Side-chain swaps in a minibinder against PilY2

The starting design was a 69-residue helical minibinder modelled against the type 4 fimbrial biogenesis protein PilY2 of Pseudomonadaceae.

Target sequence: MKSLISSVLFLLVAFTANAETFEISGAVQRIELETSLITIDGKRYQLPNRVPESLVPTGGPVIYQLRPGSVIAASGSYATPFPKLDSVAILRQPSPEEQIQIQSEMDNE

Starting design: SEMIREAIRANQRTFKTLAGLVPDLQELKARSSEPDEVEDIIIKTQTQMFITKMAIERLQAALEALENN

Computed backbone of the complex, before any changes:
């Protein structure tokens, strides 16, 4: 009776009322493997190397799959000195052309 | 606990439905005269998949806590 579209939209109203967590999305600007930090929109986040990619968890630690320009969705918890990511999904990887341009800019500085 | 199990199953069905749409949307993007608009829909679909998976995991954790004390 109800269309699948109507059911999907209704489920989008699901509550996310977890007071000590946060959700973000955006393009990764920098990955610092030695310190397990990534930068999104100018803010640094802890991303432990045990965290798998949420939608394809068999690919190993998600931090090794990220590149500057990767678009991600993530959730985490507040922590010091940086908020900590607990789950990460890769929504889009940069194109080969974008990777070359971004890598060229990083290599120059 | 039966209510939590039912919610888990509902979210699992939603996740499967959304996951099945992604290949179809990728095929549509390849044929579209407006591929950037289709890409935006793909990103939004995958974002909803992530949210749904998070909800499943939270429900599974809640169920485990209730059944184990």
């Amino acid at each position: 009776m109800k269309s699948l579209i109507s059911s999907v939209l209704f489920l989008l109203v699901a509550f996310t009322a977890n007071a000590e967590t946060f959700e973000i999305s955006g393009a990764v600007q920098r990955i610092e493997l030695e310190t397990s930090l990534i930068t999104i929109d100018g803010k640094r986040y802890q991303l432990p190397n045990r965290v798998p990619e949420s939608l394809v968890p068999t690919g190993g630690p998600v931090i090794y799959q990220l590149r500057p320009g990767s678009v991600i969705a993530a959730s985490g918890s507040y922590a010091t000195p940086f908020p900590k990511l607990d789950s990460v999904a890769i929504l889009r990887q940069p194109s080969p052309e974008e990777q070359i341009q971004i890598q060229s800019e990083m290599d120059n500085e | 606990s039966e209510m939590i199990r039912e919610a888990i199953r509902a979210n699992q069905r939603t996740f499967k439905t959304l996951a099945g749409l992604v290949p179809d949307l990728q095929e549509l993007k390849a044929r579209s005269s407006e591929p950037d608009e289709v890409e935006d829909i793909i990103i939004k679909t995958q974002t909803q998949m992530f949210i749904t998976k998070m909800a499943i995991e939270r429900l599974q954790a809640a169920l485990e806590a209730l059944e184990n004390n």

Helix 2 of the binder supplied most of the interface. At its middle, F50 lay on a patch formed by target strand residues A73, A74, S87, V88 and A89 and loop residue S54. Toward one end, binder E39 rested on target R92, and I43 on L91 and R92. Toward the other, binder K53 hydrogen-bonded to the backbone of target S54, and R58 formed a salt bridge with E23. Binder M49, along with F15 from helix 1, leaned on target L55.

Every structure and binding effect described here was computed rather than measured. Each mutant carried swaps of binder residues in the incumbent, the best design up to that point.

Mutant 1. T47F/K53Y replaced a threonine that grazed target L91 and the lysine bonded to the target S54 backbone. With both swaps made, the binder was predicted to bind far worse. No reliable pose emerged. Loss of the lysine's hydrogen bond may have contributed, but the two swaps could not be judged separately.

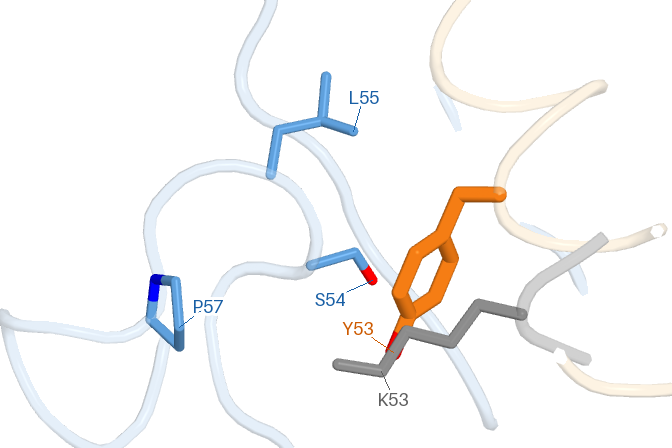
K53Y beside target S54, L55 and P57, with the old side chain gray, the new one orange and target residues blue. Here and below, any dashes link polar atoms that lie close in one sampled model; the text goes by what most predictions agree on, which may be fewer bonds.

Mutant 2. Q46S/F50I changed a glutamine lightly touching target L55 and L91, and the phenylalanine on the strand patch. In the model, this variant seemed to bind far less strongly than the incumbent. Its placement was uncertain. Both side chains had shrunk, which plausibly left too little surface to cover the site.

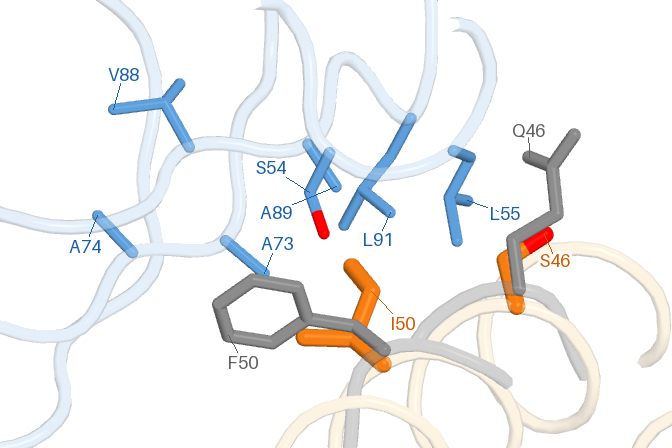
Q46S/F50I laid onto the earlier pose, with target S54, L55, A73, A74, V88, A89 and L91.

Mutant 3. T47I altered only the threonine at the edge of target L91. Compared with the incumbent, it showed about the same predicted affinity and was not kept. The isoleucine packed against L91 and the pose shifted. A nonpolar group was apparently tolerated here, though the closer contact brought no clear benefit.

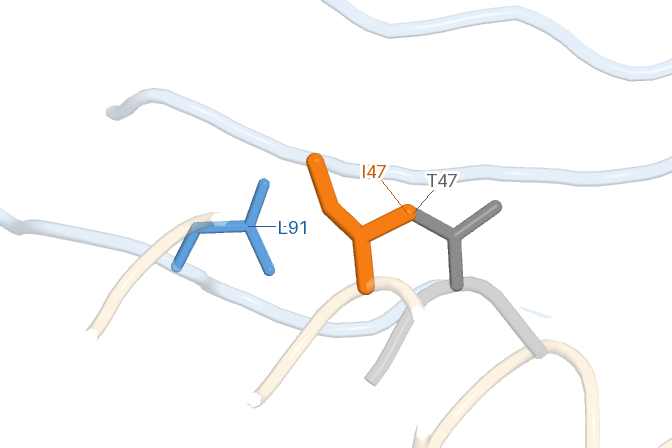
T47I beside target L91.

Mutant 4. K53Q replaced the lysine that hydrogen-bonded to the backbone of target S54. Were it adopted, the target was expected to be held more weakly. The model gave no dependable pose. Glutamine can also donate a hydrogen bond, so the lysine's longer reach or positive charge probably mattered.

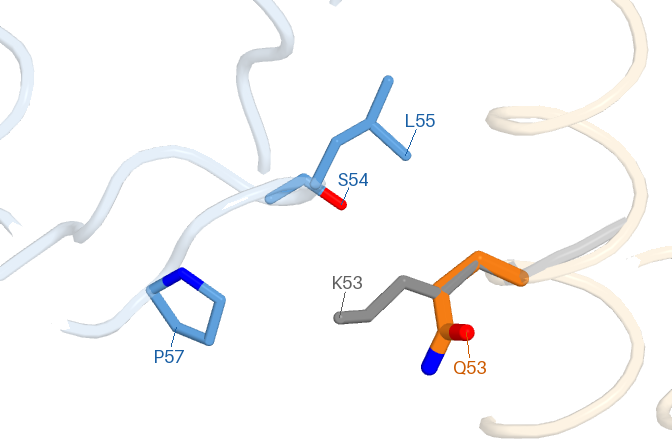
K53Q laid onto the earlier pose, near target S54, L55 and P57.

Mutant 5. F50N/M54T exchanged the ring on the strand patch and a methionine that brushed target S75 and S87. This variant's computed binding was far weaker than the incumbent's. No contacts could be assigned with confidence. A small polar amide seemed a poor substitute for a ring lying on alanines, although M54T may have shared the blame.

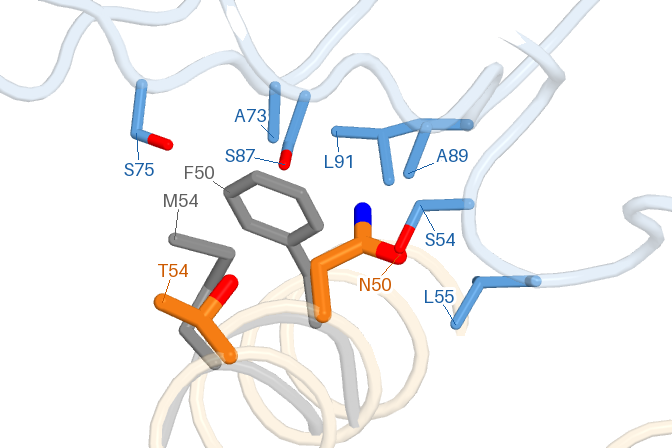
F50N/M54T laid onto the earlier pose, with target residues including A73, S75, S87 and A89.

Mutant 6. T47D put an acid in place of the threonine that skimmed target L91. Once it was introduced, the predicted interaction weakened sharply. The binder found no well-defined position. A carboxylate pressed toward a leucine would shed water without gaining a partner, a likely source of the penalty.

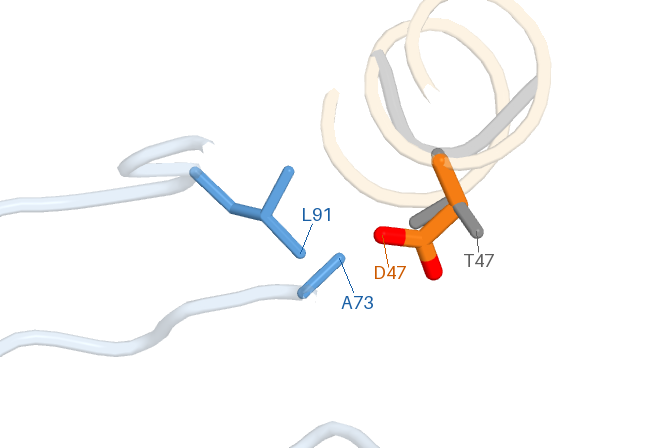
T47D laid onto the earlier pose, beside target A73 and L91.

Mutant 7. E39W replaced the glutamate resting on target R92. With this swap made, the binder was predicted to bind far worse. No trustworthy pose remained. The swap removed a negative charge next to an arginine and added a bulky ring, and either could have hurt.

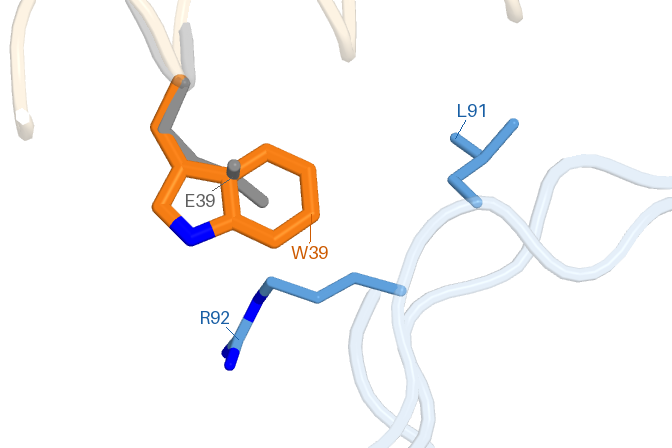
E39W laid onto the earlier pose, beside target L91 and R92.

Mutant 8. M54R changed the methionine in light contact with target S75 and S87. The modelled variant seemed to bind about as strongly as the incumbent and was set aside. The arginine only grazed S75, suggesting a peripheral position with room for a long, charged side chain.

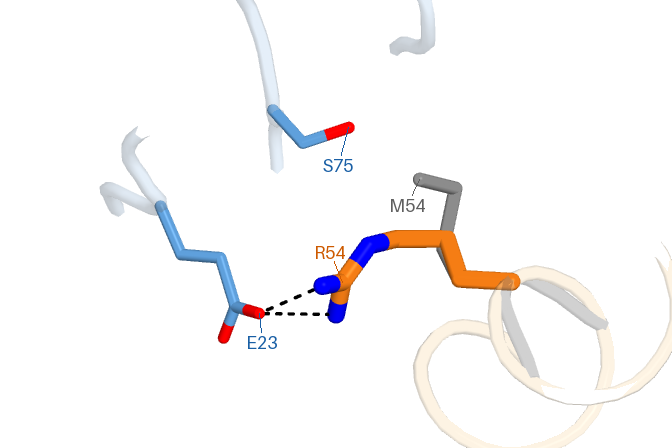
M54R near target E23 and S75, with the old binder laid onto the new pose.

Mutant 9. E39D shortened the acid lying against target R92. Relative to the incumbent, it showed essentially no change in predicted affinity, so the starting design stayed. The aspartate formed a salt bridge with R92 in a shifted pose. Keeping the charge appeared to matter more than keeping the length.

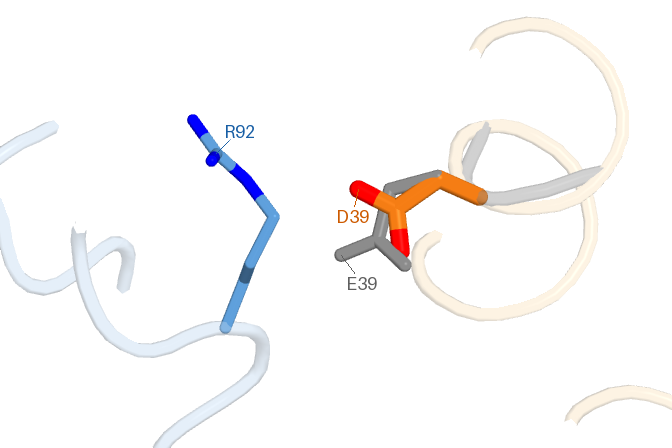
E39D beside target R92, with the old binder laid onto the new pose.

Mutant 10. Q46M/F50W replaced the glutamine that brushed target L55 and L91, and the phenylalanine on the strand patch. Were the pair adopted, the target was expected to be held far more tightly, and this mutant became the incumbent. The pose shifted, and M46 settled against both leucines. W50 covered target E23, A73, A74, S75 and A89 and hydrogen-bonded to S87. An indole offers a broad face and an NH donor, which plausibly suited a patch of alanines and serines, while methionine added nonpolar contact. Neither swap could be credited alone.

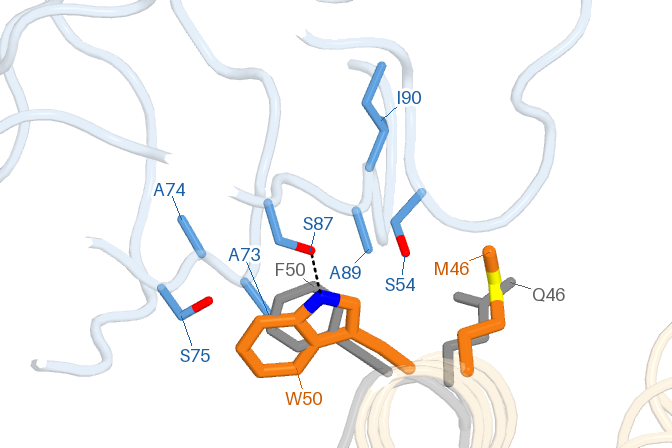
Q46M/F50W with target S54, A73, A74, S75, S87, A89 and I90.

Mutant 11. W50L exchanged the tryptophan that spanned the patch and bonded to target S87. This variant's computed binding was far weaker than that of the new incumbent. It could not be placed reliably. Leucine is nonpolar but has neither a flat ring nor a donor, so hydrophobicity alone seemed insufficient.

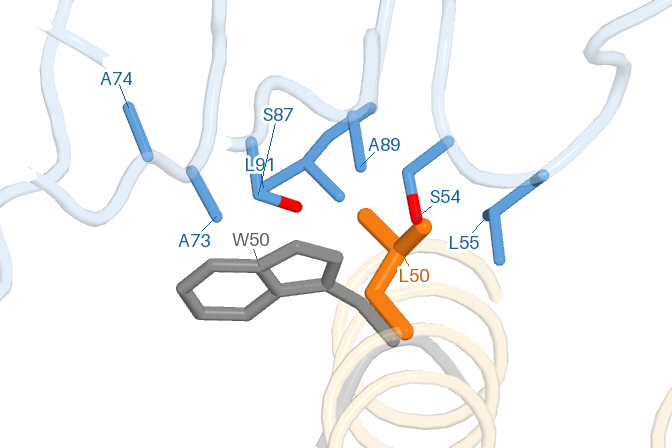
W50L laid onto the earlier pose, with target residues including A73, A74, S87 and A89.

Mutant 12. E39Y/W50S changed the glutamate on target R92 and the tryptophan on the strands. Once both were introduced, the modelled interaction weakened greatly. No convincing pose was found. Losing either the acid or the indole had already been costly, so both swaps may have contributed.

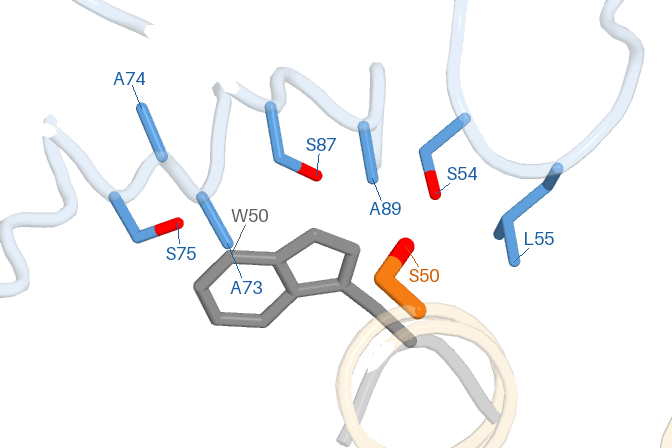
W50S laid onto the earlier pose, with target residues including A73, S75, S87 and A89.

Mutant 13. E39L put a leucine in place of the glutamate against target R92. With that swap made, the binder was predicted to bind worse. The leucine still lay against R92, which suggested that the acid supplied an electrostatic attraction that packing could not replace.

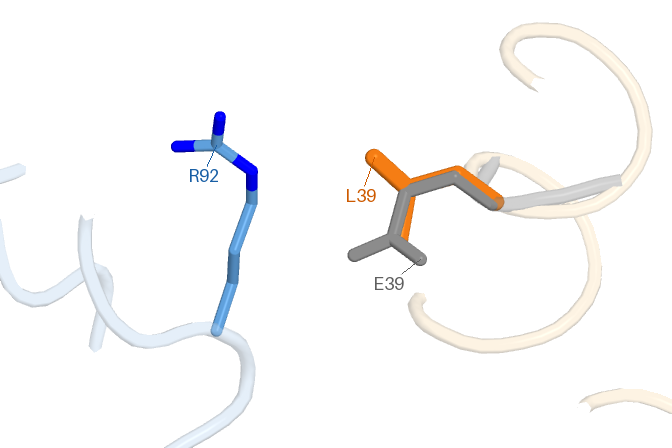
E39L beside target R92, with the old binder laid onto the new pose.

Mutant 14. M49L/K53T replaced a methionine that by then only skimmed target L55, and the lysine that lay on target S54 and bonded to its backbone. In the prediction, the variant seemed to bind far less strongly than the incumbent. L49 packed against L55, but T53 lacked the hydrogen bond and scarcely reached S54 and L55. The pose shifted: binder F15 left target L55, while binder M54 and R58 met the target's own F15. Losing the lysine was a plausible cause, given K53Q, though M49L was not tested alone.

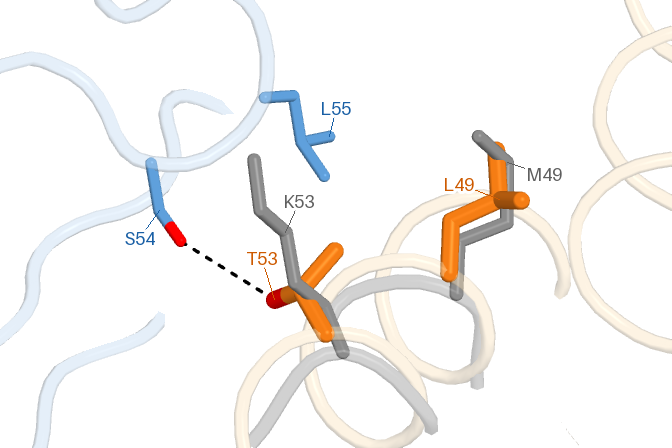
M49L/K53T near target S54 and L55, with the old binder laid onto the new pose.

Mutant 15. M46K changed the methionine lying against target L55 and L91. Compared with the incumbent, it showed a gain in predicted affinity and was carried forward. The lysine rested on the same two leucines, presumably through its methylene chain. The contacts did not explain the gain.

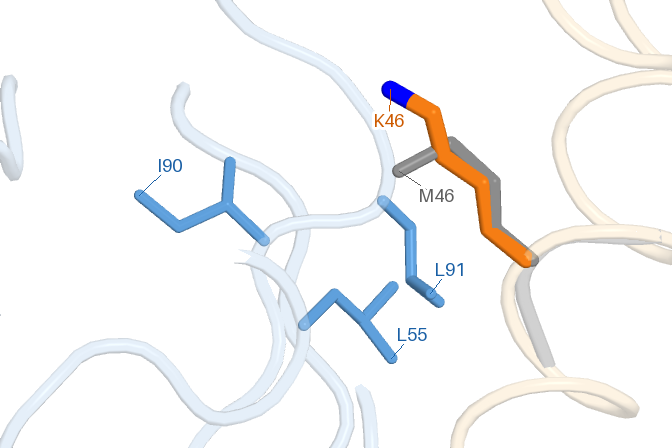
M46K near target L55, I90 and L91, with the old binder laid onto the new pose.

Mutant 16. T47Y replaced the threonine that still only grazed target L91. Were it adopted, the target was expected to be held more tightly, and it joined the incumbent. The tyrosine packed against both A73 and L91 of the target. Its ring probably bridged nonpolar surface that isoleucine, in the earlier background, had not spanned.

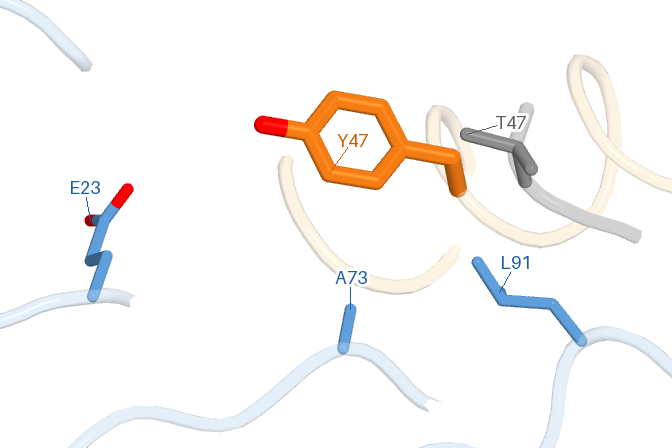
T47Y with target E23, A73 and L91.

Mutant 17. N11L altered a helix 1 asparagine with no persistent target contact. This variant's computed binding was on par with the incumbent's, and it was not retained. The leucine found no lasting partner either, so the position apparently lay outside the interface.

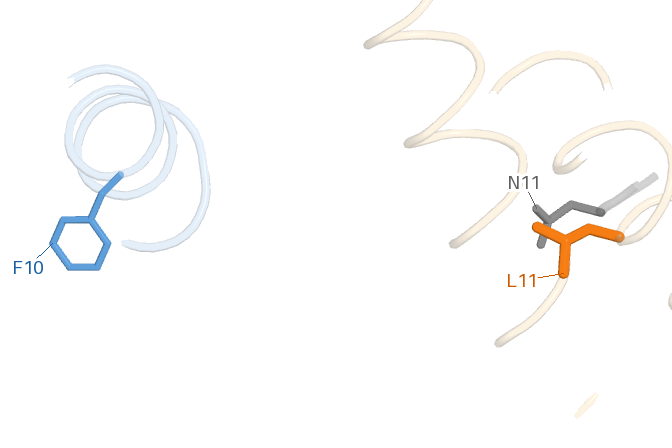
N11L with target F10.

Mutant 18. W50V/K53L replaced the tryptophan bonded to target S87 and the lysine bonded to the target S54 backbone. Once both were introduced, the predicted interaction weakened severely. In a shifted pose, V50 lay on target L55 rather than the strands, L53 rested on S54, and binder M54 reached target E23. Both hydrogen bonds and the ring's coverage were gone, a likely reason for the loss, though each swap's share was unknown.

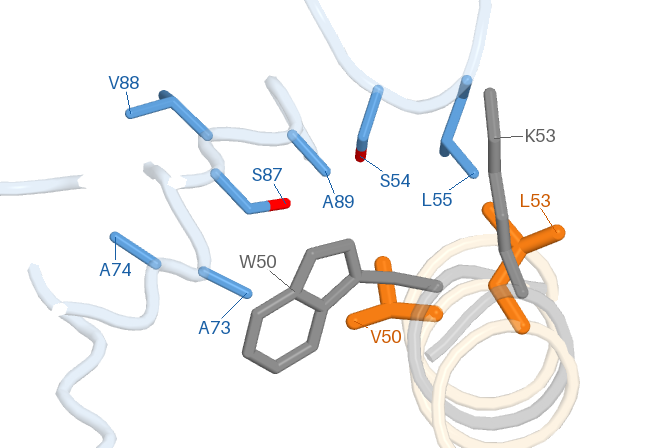
W50V/K53L with target S54, L55, A73, A74, S87, V88 and A89.

The best design overall was mutant 16, carrying Q46K/T47Y/F50W relative to the start. It was predicted to bind far better than the starting design, through a confidently modelled interface.

Final design: SEMIREAIRANQRTFKTLAGLVPDLQELKARSSEPDEVEDIIIKTKYQMWITKMAIERLQAALEALENN

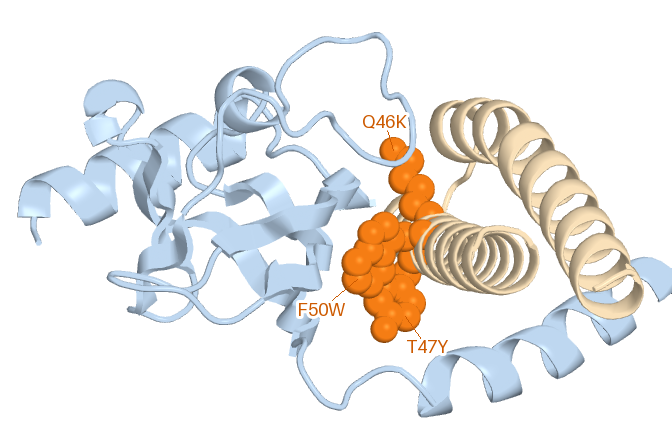
The whole final complex, with the target pale blue, the binder pale orange and side chains that differ from the start as orange spheres.

The predictions favored a binder helix that laid aromatic rings on the PilY2 strands and kept a polar contact on either side. Position 50 did best as tryptophan, covering the alanine and serine patch and bonding to target S87. Tyrosine suited position 47, over target A73 and L91, and lysine suited position 46, along L55 and L91. The flanks called for an acid at binder position 39, facing target R92, and lysine at 53, reaching the S54 backbone. Binder F15, I43 and M49 supplied further packing in the final model but were never varied alone, while position 11 tolerated leucine and 54 tolerated arginine. The predictions disfavored aspartate at 47 and every mutant that gave up the acid at 39, the ring at 50 or the lysine at 53.